# Editing a minibinder against a Pseudomonas bacteriophage protein

The binder covers a glycine- and serine-rich turn, the strands on either side of it, and nearby acidic patches on a bacteriophage protein from Pseudomonas.

Target sequence: MANPAPTLNVPTSGSPLLAEVNISALDGPLLLTIPDAARLPPEGRVYAILGDPEDPELTGDEIPVGRYVAPPPPAEPDEGDYQQDKNLKVEISRAQLQKFAGRTVELRYQGMGESGLSHDSDPILLKIE

Starting binder, 63 residues in three helices: QSREEILRRLFRLYRRYPGEPVRSAEEFALLVRLYMLRRQGVPKSSPEFKEADREARRAILER

In silico complex, binder last:
């Protein structure tokens, strides 16, 4: 079961979801907000991708999905768990987008756990101008 | 660090941090295969890594 599509700092609409980005009009990076309902590996990392999720043409800068939470005493500190953070955000820089000017590509976030297993979101079709 | 110690660490991680809980030894073996490829330095872009990732995703995440 795929994770819900990200929300963007540019308008998104339609079915299938479509967003149009004019690079010269974009103030800073394209920002993806990861819905809190997403189920990503909490010990892992998450990043934006463009293209085929099994072979992305671009992988954005990654951030941790979550943080280790130690249990309260008397439990031992190593008996805690990683917990996924809320309101996760990942981005694609304008320079990275420029390499795709004139194209429409699938945009997703992808999480990767410590094992290397990847977790994909539903796509947004991103028309890059 | 022995292979047994690595496998034990992976097992504890998936018991402690169950984003998608592994339901069987077969599913766990798929994760171990991926982890060993990463430790061996096999690139994520390689066909071997992609195949292992695809198989694990199908069995664990797309069930």
């Amino acid at each position: 079961m795929a994770n819900p599509a990200p929300t963007l700092n540019v308008p998104t609409s339609g079915s299938p979801l479509l967003a149009e980005v004019n690079i010269s009009a974009l103030d800073g990076p394209l920002l993806l907000t990861i819905p809190d309902a997403a189920r990503l590996p909490p010990e892992g990392r998450v990043y934006a991708i463009l293209g085929d999720p099994e072979d992305p043409e671009l992988t954005g800068d990654e951030i941790p999905v979550g943080r280790y939470v130690a249990p309260p005493p008397p439990a031992e500190p190593d008996e805690g768990d990683y917990q996924q953070d809320k309101n996760l955000k990942v981005e694609i820089s304008r320079a990275q987008l420029q390499k795709f000017a004139g194209r429409t590509v699938e945009l997703r976030y992808q999480g990767m756990g410590e094992s290397g297993l990847s977790h994909d979101s539903d796509p947004i079709l991103l028309k890059i101008e | 660090q022995s292979r047994e110690e690595i496998l034990r660490r992976l097992f504890r991680l998936y018991r402690r941090y169950p984003g998608e809980p592994v339901r069987s030894a077969e599913e766990f073996a798929l994760l171990v295969r991926l982890y060993m490829l990463r430790r061996q330095g096999v690139p994520k872009s390689s066909p071997e890594f992609k195949e292992a990732d695809r198989e694990a995703r199908r069995a664990i995440l797309e069930r």

All structures and binding outcomes here are computed, and none is measured. Each design changes the parent, meaning the best binder so far. Target residues are labelled as such, and all others belong to the binder.

## Design 1: R38L

R38, in helix 2, hydrogen bonds to the backbone of target G113 and E114 and rests against target G116. Predicted binding after R38L is far worse than the parent's. No reliable pose emerges. Leucine's side chain cannot donate hydrogen bonds, which probably costs the binder its hold on the turn.

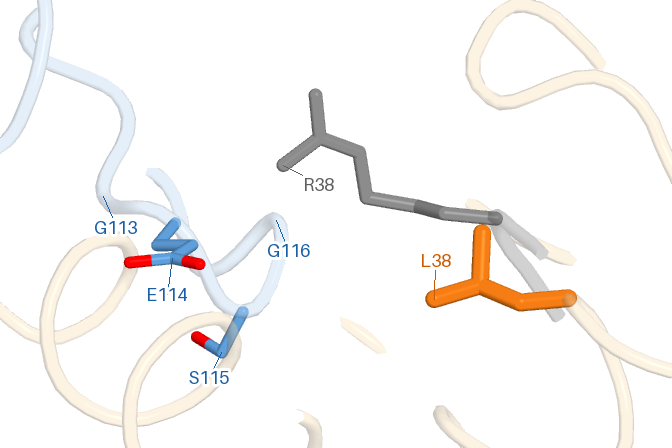
R38L near target G113 to G116, with the old side chain gray, the new one orange and target residues blue. Dashes in these pictures mark polar contacts in a single prediction; the text follows the consensus of the predictions, so the two can differ.

## Design 2: R38Y and I60F

Tyrosine replaces R38 at the target's turn, and phenylalanine replaces I60, which grazes target L117 from helix 3. So changed, the binder is expected to bind far less strongly. Its placement is uncertain. Tyrosine probably cannot reproduce arginine's backbone bonds, though F60 may also interfere.

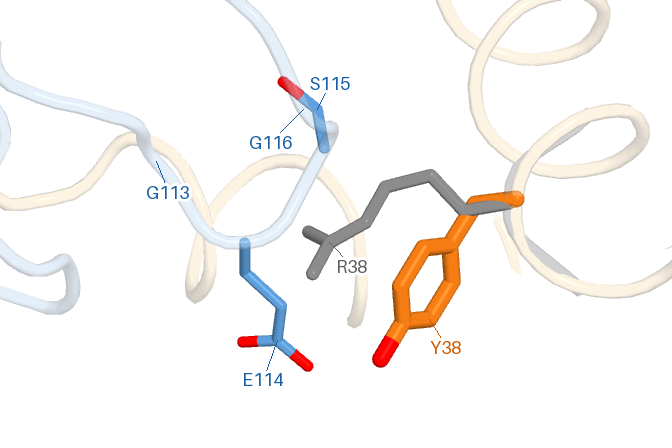
R38Y beside target G113 to G116.

## Design 3: R38Q and I60M

The same positions, facing the target's turn and target L117, receive flexible, neutral side chains. Computed affinity declines, and the pose is unresolved. Glutamine can donate hydrogen bonds but may lack the reach or charge needed here. The effect of M60 cannot be separated.

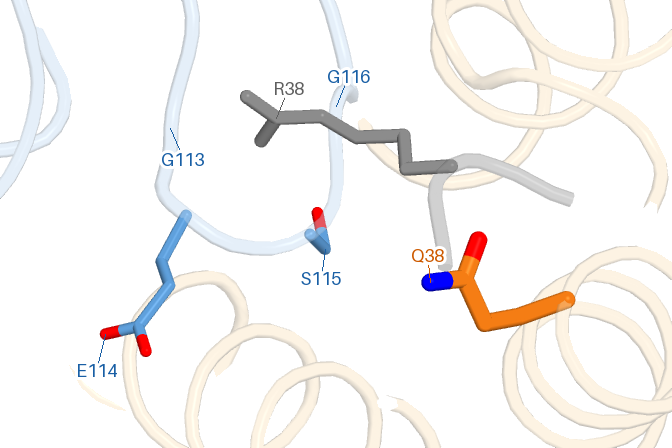
R38Q beside target G113 to G116.

## Design 4: D53F

D53, in helix 3, hydrogen bonds to both the backbone and side chain of target S118. The calculations indicate that D53F strongly disfavors complex formation. They give no dependable pose, but a bulky ring would forfeit both bonds and could crowd the target's strand.

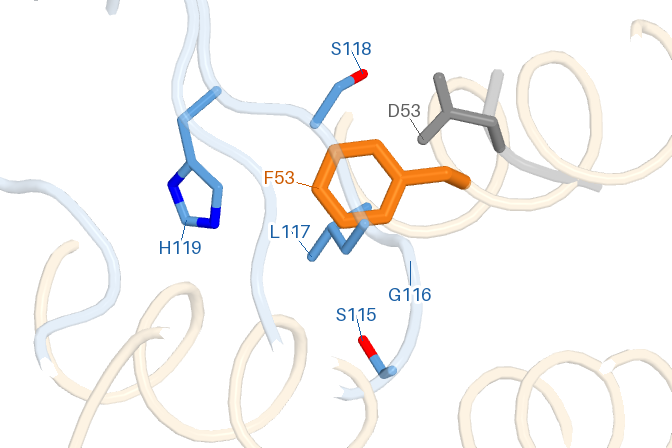
D53F alongside target S115 to H119.

## Design 5: Y17N and E62F

Loop residue Y17 brushes target P42 and E43, while E62 in helix 3 has no lasting target contact. In the model, the pair seems to diminish affinity sharply. No clear pose results, and such sparse original contacts do not explain the loss.

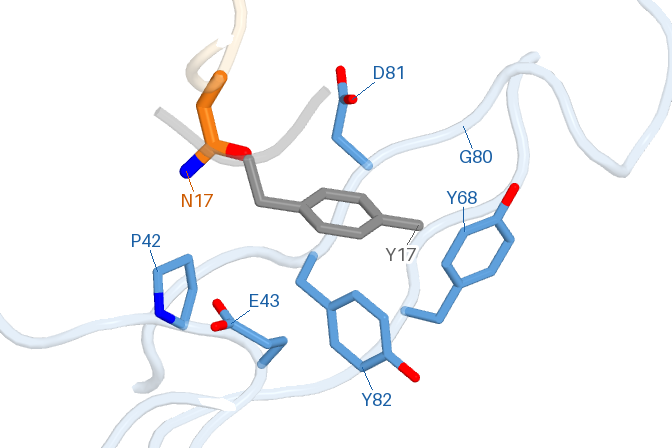
Y17N near target P42, E43, Y68 and D81.

## Design 6: Y35F and R57E

Y35, in helix 2, lies against target E114 and S115 and shares a backbone hydrogen bond with the latter. R57, in helix 3, forms salt bridges with target E54 and D120 and leans on target L117 and S118. Modelled binding after both changes is far worse than the parent's, with no settled pose. Glutamate between two acidic residues probably causes repulsion, although losing the Y35 hydroxyl may contribute.

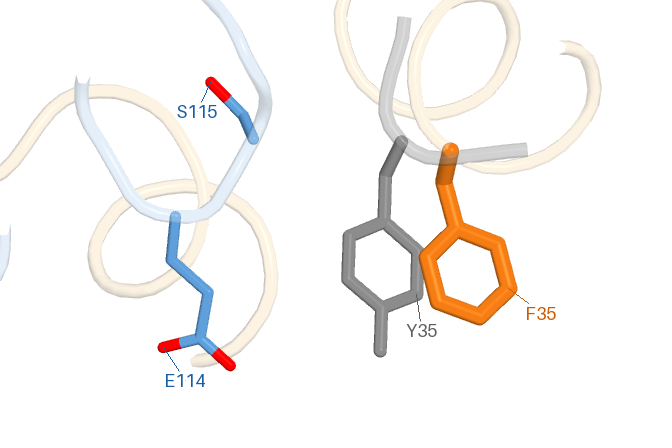
Y35F beside target E114 and S115.

## Design 7: R16H

R16, in the loop after helix 1, touches target E79 and D81. With histidine there, the binder is predicted to bind about as strongly. H16 only skims target D81, suggesting that the arginine's contacts add little. The starting binder remains the parent.

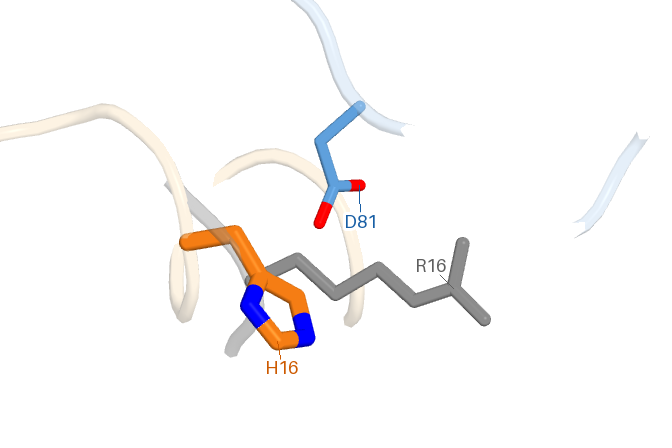
R16H near target D81.

## Design 8: L31F and L34Q

Both helix 2 leucines contact target L117, and L31 also meets target S115. Predicted affinity for this variant declines steeply. The model cannot place it reliably. Polar glutamine may spoil the hydrophobic contact, phenylalanine may crowd it, or both.

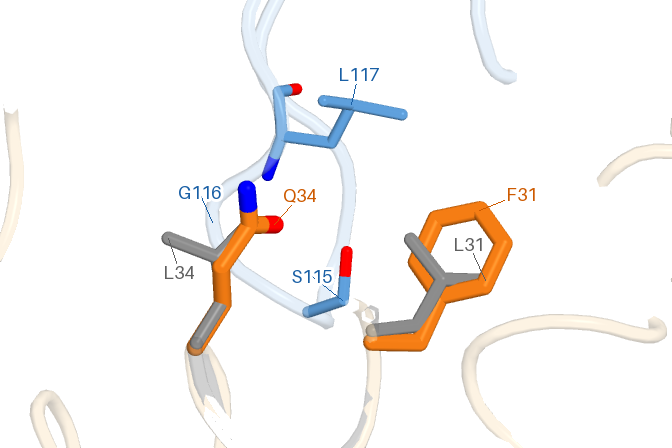
L31F and L34Q around target S115, G116 and L117.

## Design 9: A56R

A56, in helix 3, lies just within reach of target L117. By calculation, A56R strongly disfavors the complex. No trustworthy pose emerges, but a long, charged side chain plausibly fits poorly beside the target leucine.

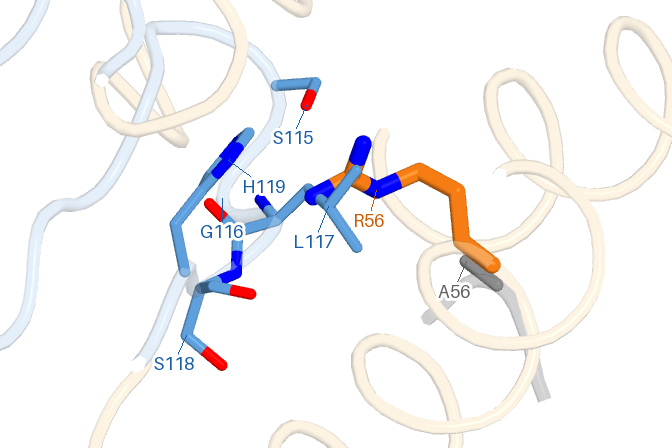
A56R facing target S115 to H119.

## Design 10: L13V and Y14V

L13, at the end of helix 1, contacts target E114. Its loop neighbor Y14 touches and hydrogen bonds to target S115. The two valines seem to enhance predicted affinity greatly, and this design becomes the parent.

The pose shifts. V13 meets target E114 and S115, while V14 has no persistent contact. R8 and R15 gain salt bridges with target D78 and D81, respectively, and Y17 settles against target R39. Smaller side chains may let the binder bring its arginines to this acidic patch, though neither change can be credited alone.

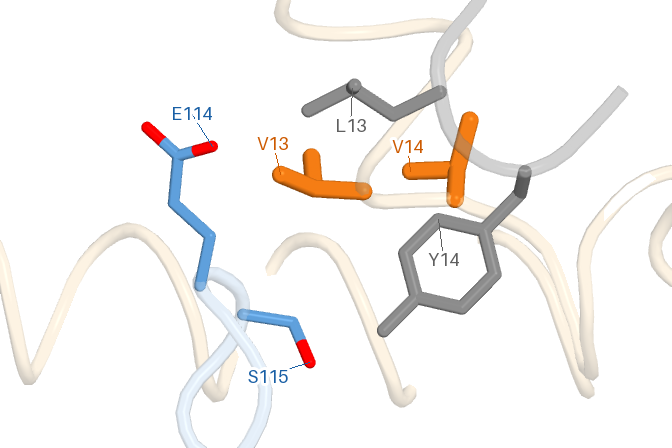
L13V and Y14V near target E114 and S115.

## Design 11: L34V

In the new parent, L34 lies across target S115, G116 and L117. Computed binding after L34V is far worse than the parent's. The pose is uncertain, but valine is probably too short to cover this stretch, despite being hydrophobic.

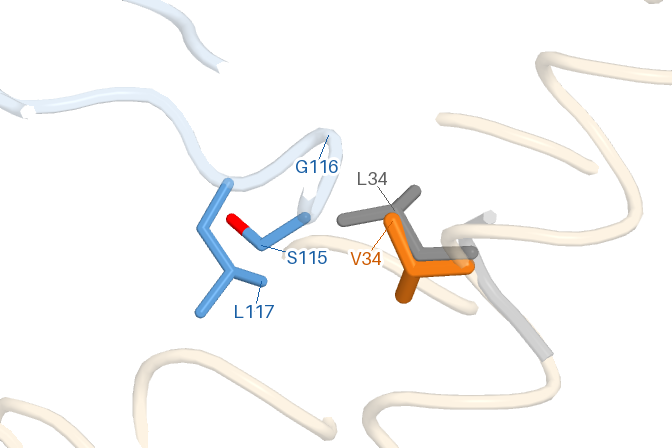
L34V beside target S115, G116 and L117.

## Design 12: G19A

G19, in the loop between helices 1 and 2, makes no consistent target contact. With alanine there, the binder is expected to bind less strongly. A19 reaches target L40 and P41, and L10, R16 and Y17 gain contacts with target S115, G80 and P42, respectively. However, the R8 and R15 salt bridges disappear, as does V13's contact with target S115. Glycine's flexibility may support an arrangement worth more than the added contacts.

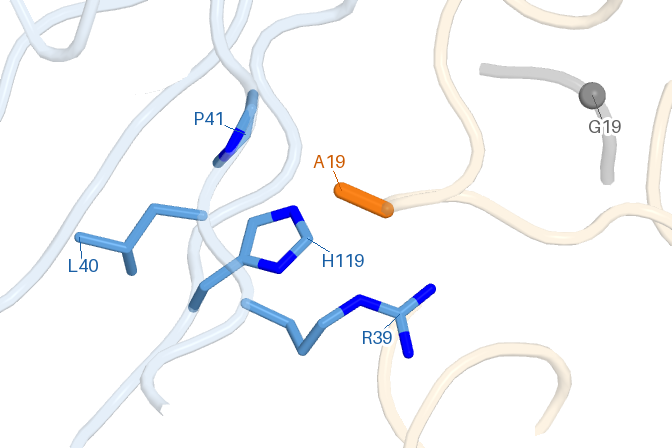
G19A near target R39, L40, P41 and H119.

## Design 13: L31M and Y35K

L31 touches target L117, and Y35 covers target E114 and S115. Modelled affinity for the double variant falls steeply, leaving no well-defined pose. Although lysine might seem to suit the target glutamate, it lacks tyrosine's broad ring. That loss may matter, as may the more flexible M31.

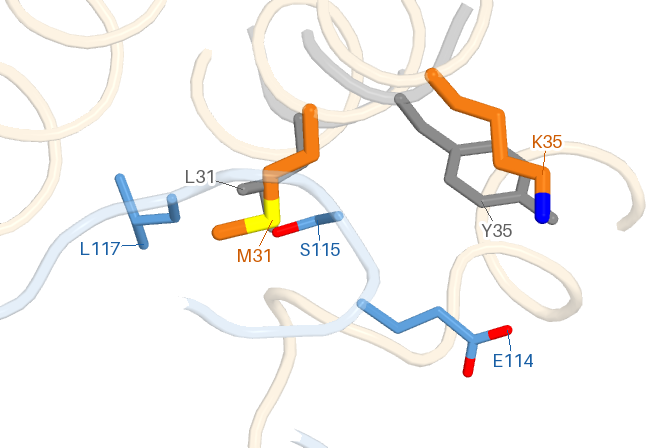
L31M and Y35K near target E114, S115 and L117.

## Design 14: V13L and R57K

V13 contacts target E114 and S115. R57 bridges target E54 and D120, touches target L117 and hydrogen bonds to target S118. The calculations indicate that these changes disfavor complex formation.

L13 keeps valine's partners, but the R8 and R15 salt bridges and Y17's contact with target R39 vanish. K57 retains target S118 and D120 while losing target E54 and L117. Leucine may partly undo the earlier shift, and lysine may span less of the surface. Either could explain the decline.

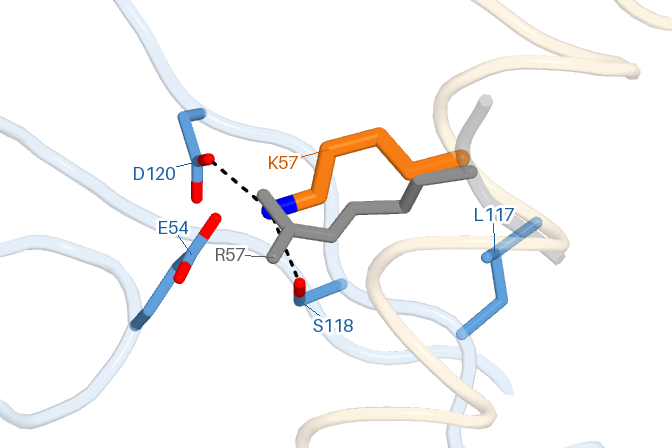
R57K among target E54, L117, S118 and D120.

## Design 15: D53N

In this parent, D53 still hydrogen bonds to the backbone and side chain of target S118. D53N seems to enhance computed affinity and is carried forward into a new parent.

N53 keeps both bonds. Elsewhere, Y17 gains a hydrogen bond to target H119, and R57 loses its salt bridge with target E54. Asparagine probably helps by removing a negative charge near an acidic surface while preserving the polar contacts that phenylalanine cannot make.

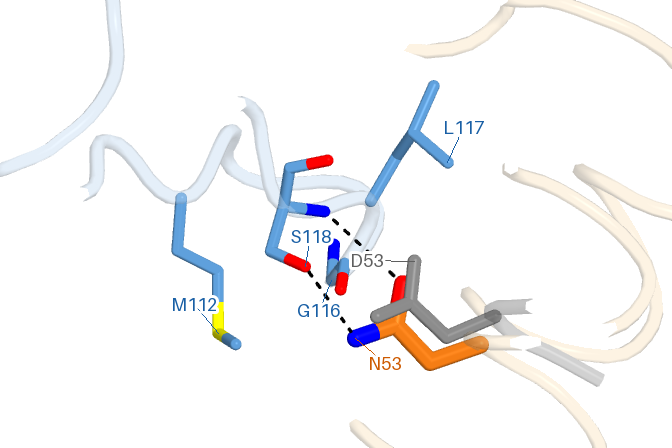
D53N beside target M112, G116, L117 and S118.

## Design 16: A25P and L34V

A25, early in helix 2, has no regular target partner, whereas L34 spans target S115 to L117. Predicted binding after both changes is far worse than the parent's. P25 gains no steady contact, and V34 reaches only target G116. L10 and R16 gain contacts with target S115 and D81, respectively, while E5 and R8 lose target D78. Reduced packing at position 34 is a likely cause, though proline could also disturb the helix.

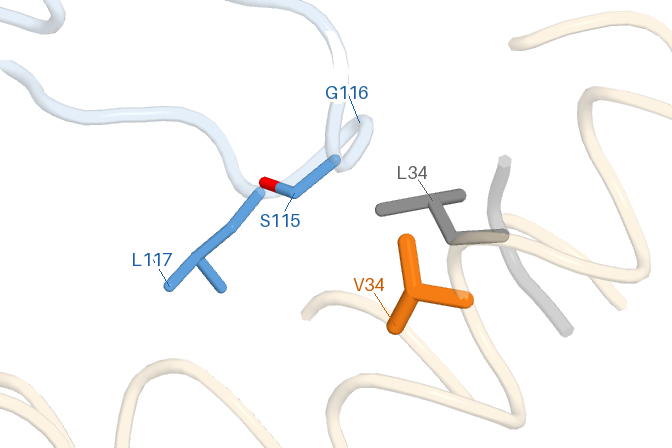
L34V facing target S115, G116 and L117.

## Design 17: L34V

L34, covering target S115 to L117, is now changed alone in the parent carrying N53. The binder is predicted to bind far less strongly. V34 again touches only target G116, and R8 loses its salt bridge with target D78. New contacts from L10 and R16 apparently do not compensate. The shorter side chain is thus enough for a large predicted loss without A25P.

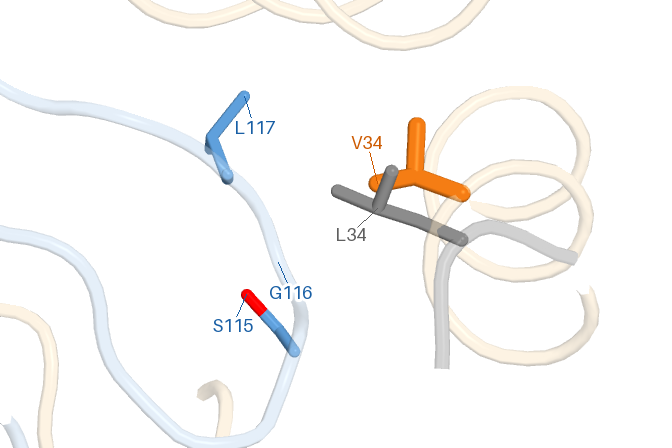
L34V next to target S115, G116 and L117.

## The resulting binder

The best binder overall is design 15, which carries L13V, Y14V and D53N and is predicted to bind far better than the start.

Final sequence: QSREEILRRLFRVVRRYPGEPVRSAEEFALLVRLYMLRRQGVPKSSPEFKEANREARRAILER

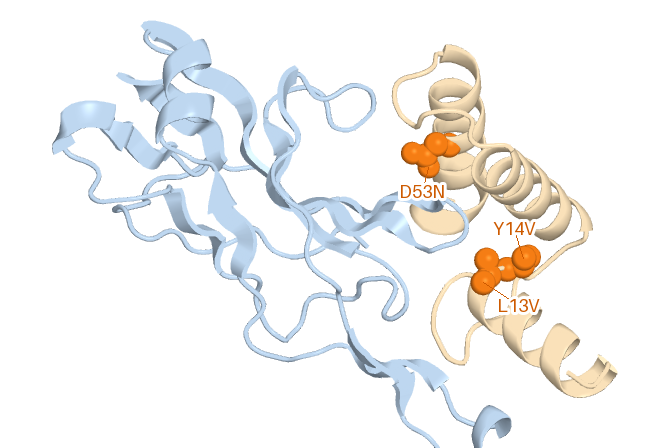
The final complex, with the target pale blue, the binder pale orange and the L13V, Y14V and D53N side chains as orange spheres.

## What this target wants from a binder

The predictions favor a close fit along target G113 to D120. The clearest preferences are arginine at binder position 38 to bond to the turn's backbone, leucine at 34 to reach target L117, and neutral, polar asparagine at 53 to pair with target S118. L31, Y35 and R57 supply hydrophobic contact, a ring against the turn and a salt bridge to target D120, although their evidence comes only from paired changes.

At the edge of the site, the predictions favor valines at 13 and 14 together and glycine at 19, an arrangement in which R8 and R15 reach target D78 and D81. They disfavor shortening L34, replacing R38, and placing a bulky ring at 53 or arginine at 56. Negative charge facing the target's acidic residues also appears best avoided.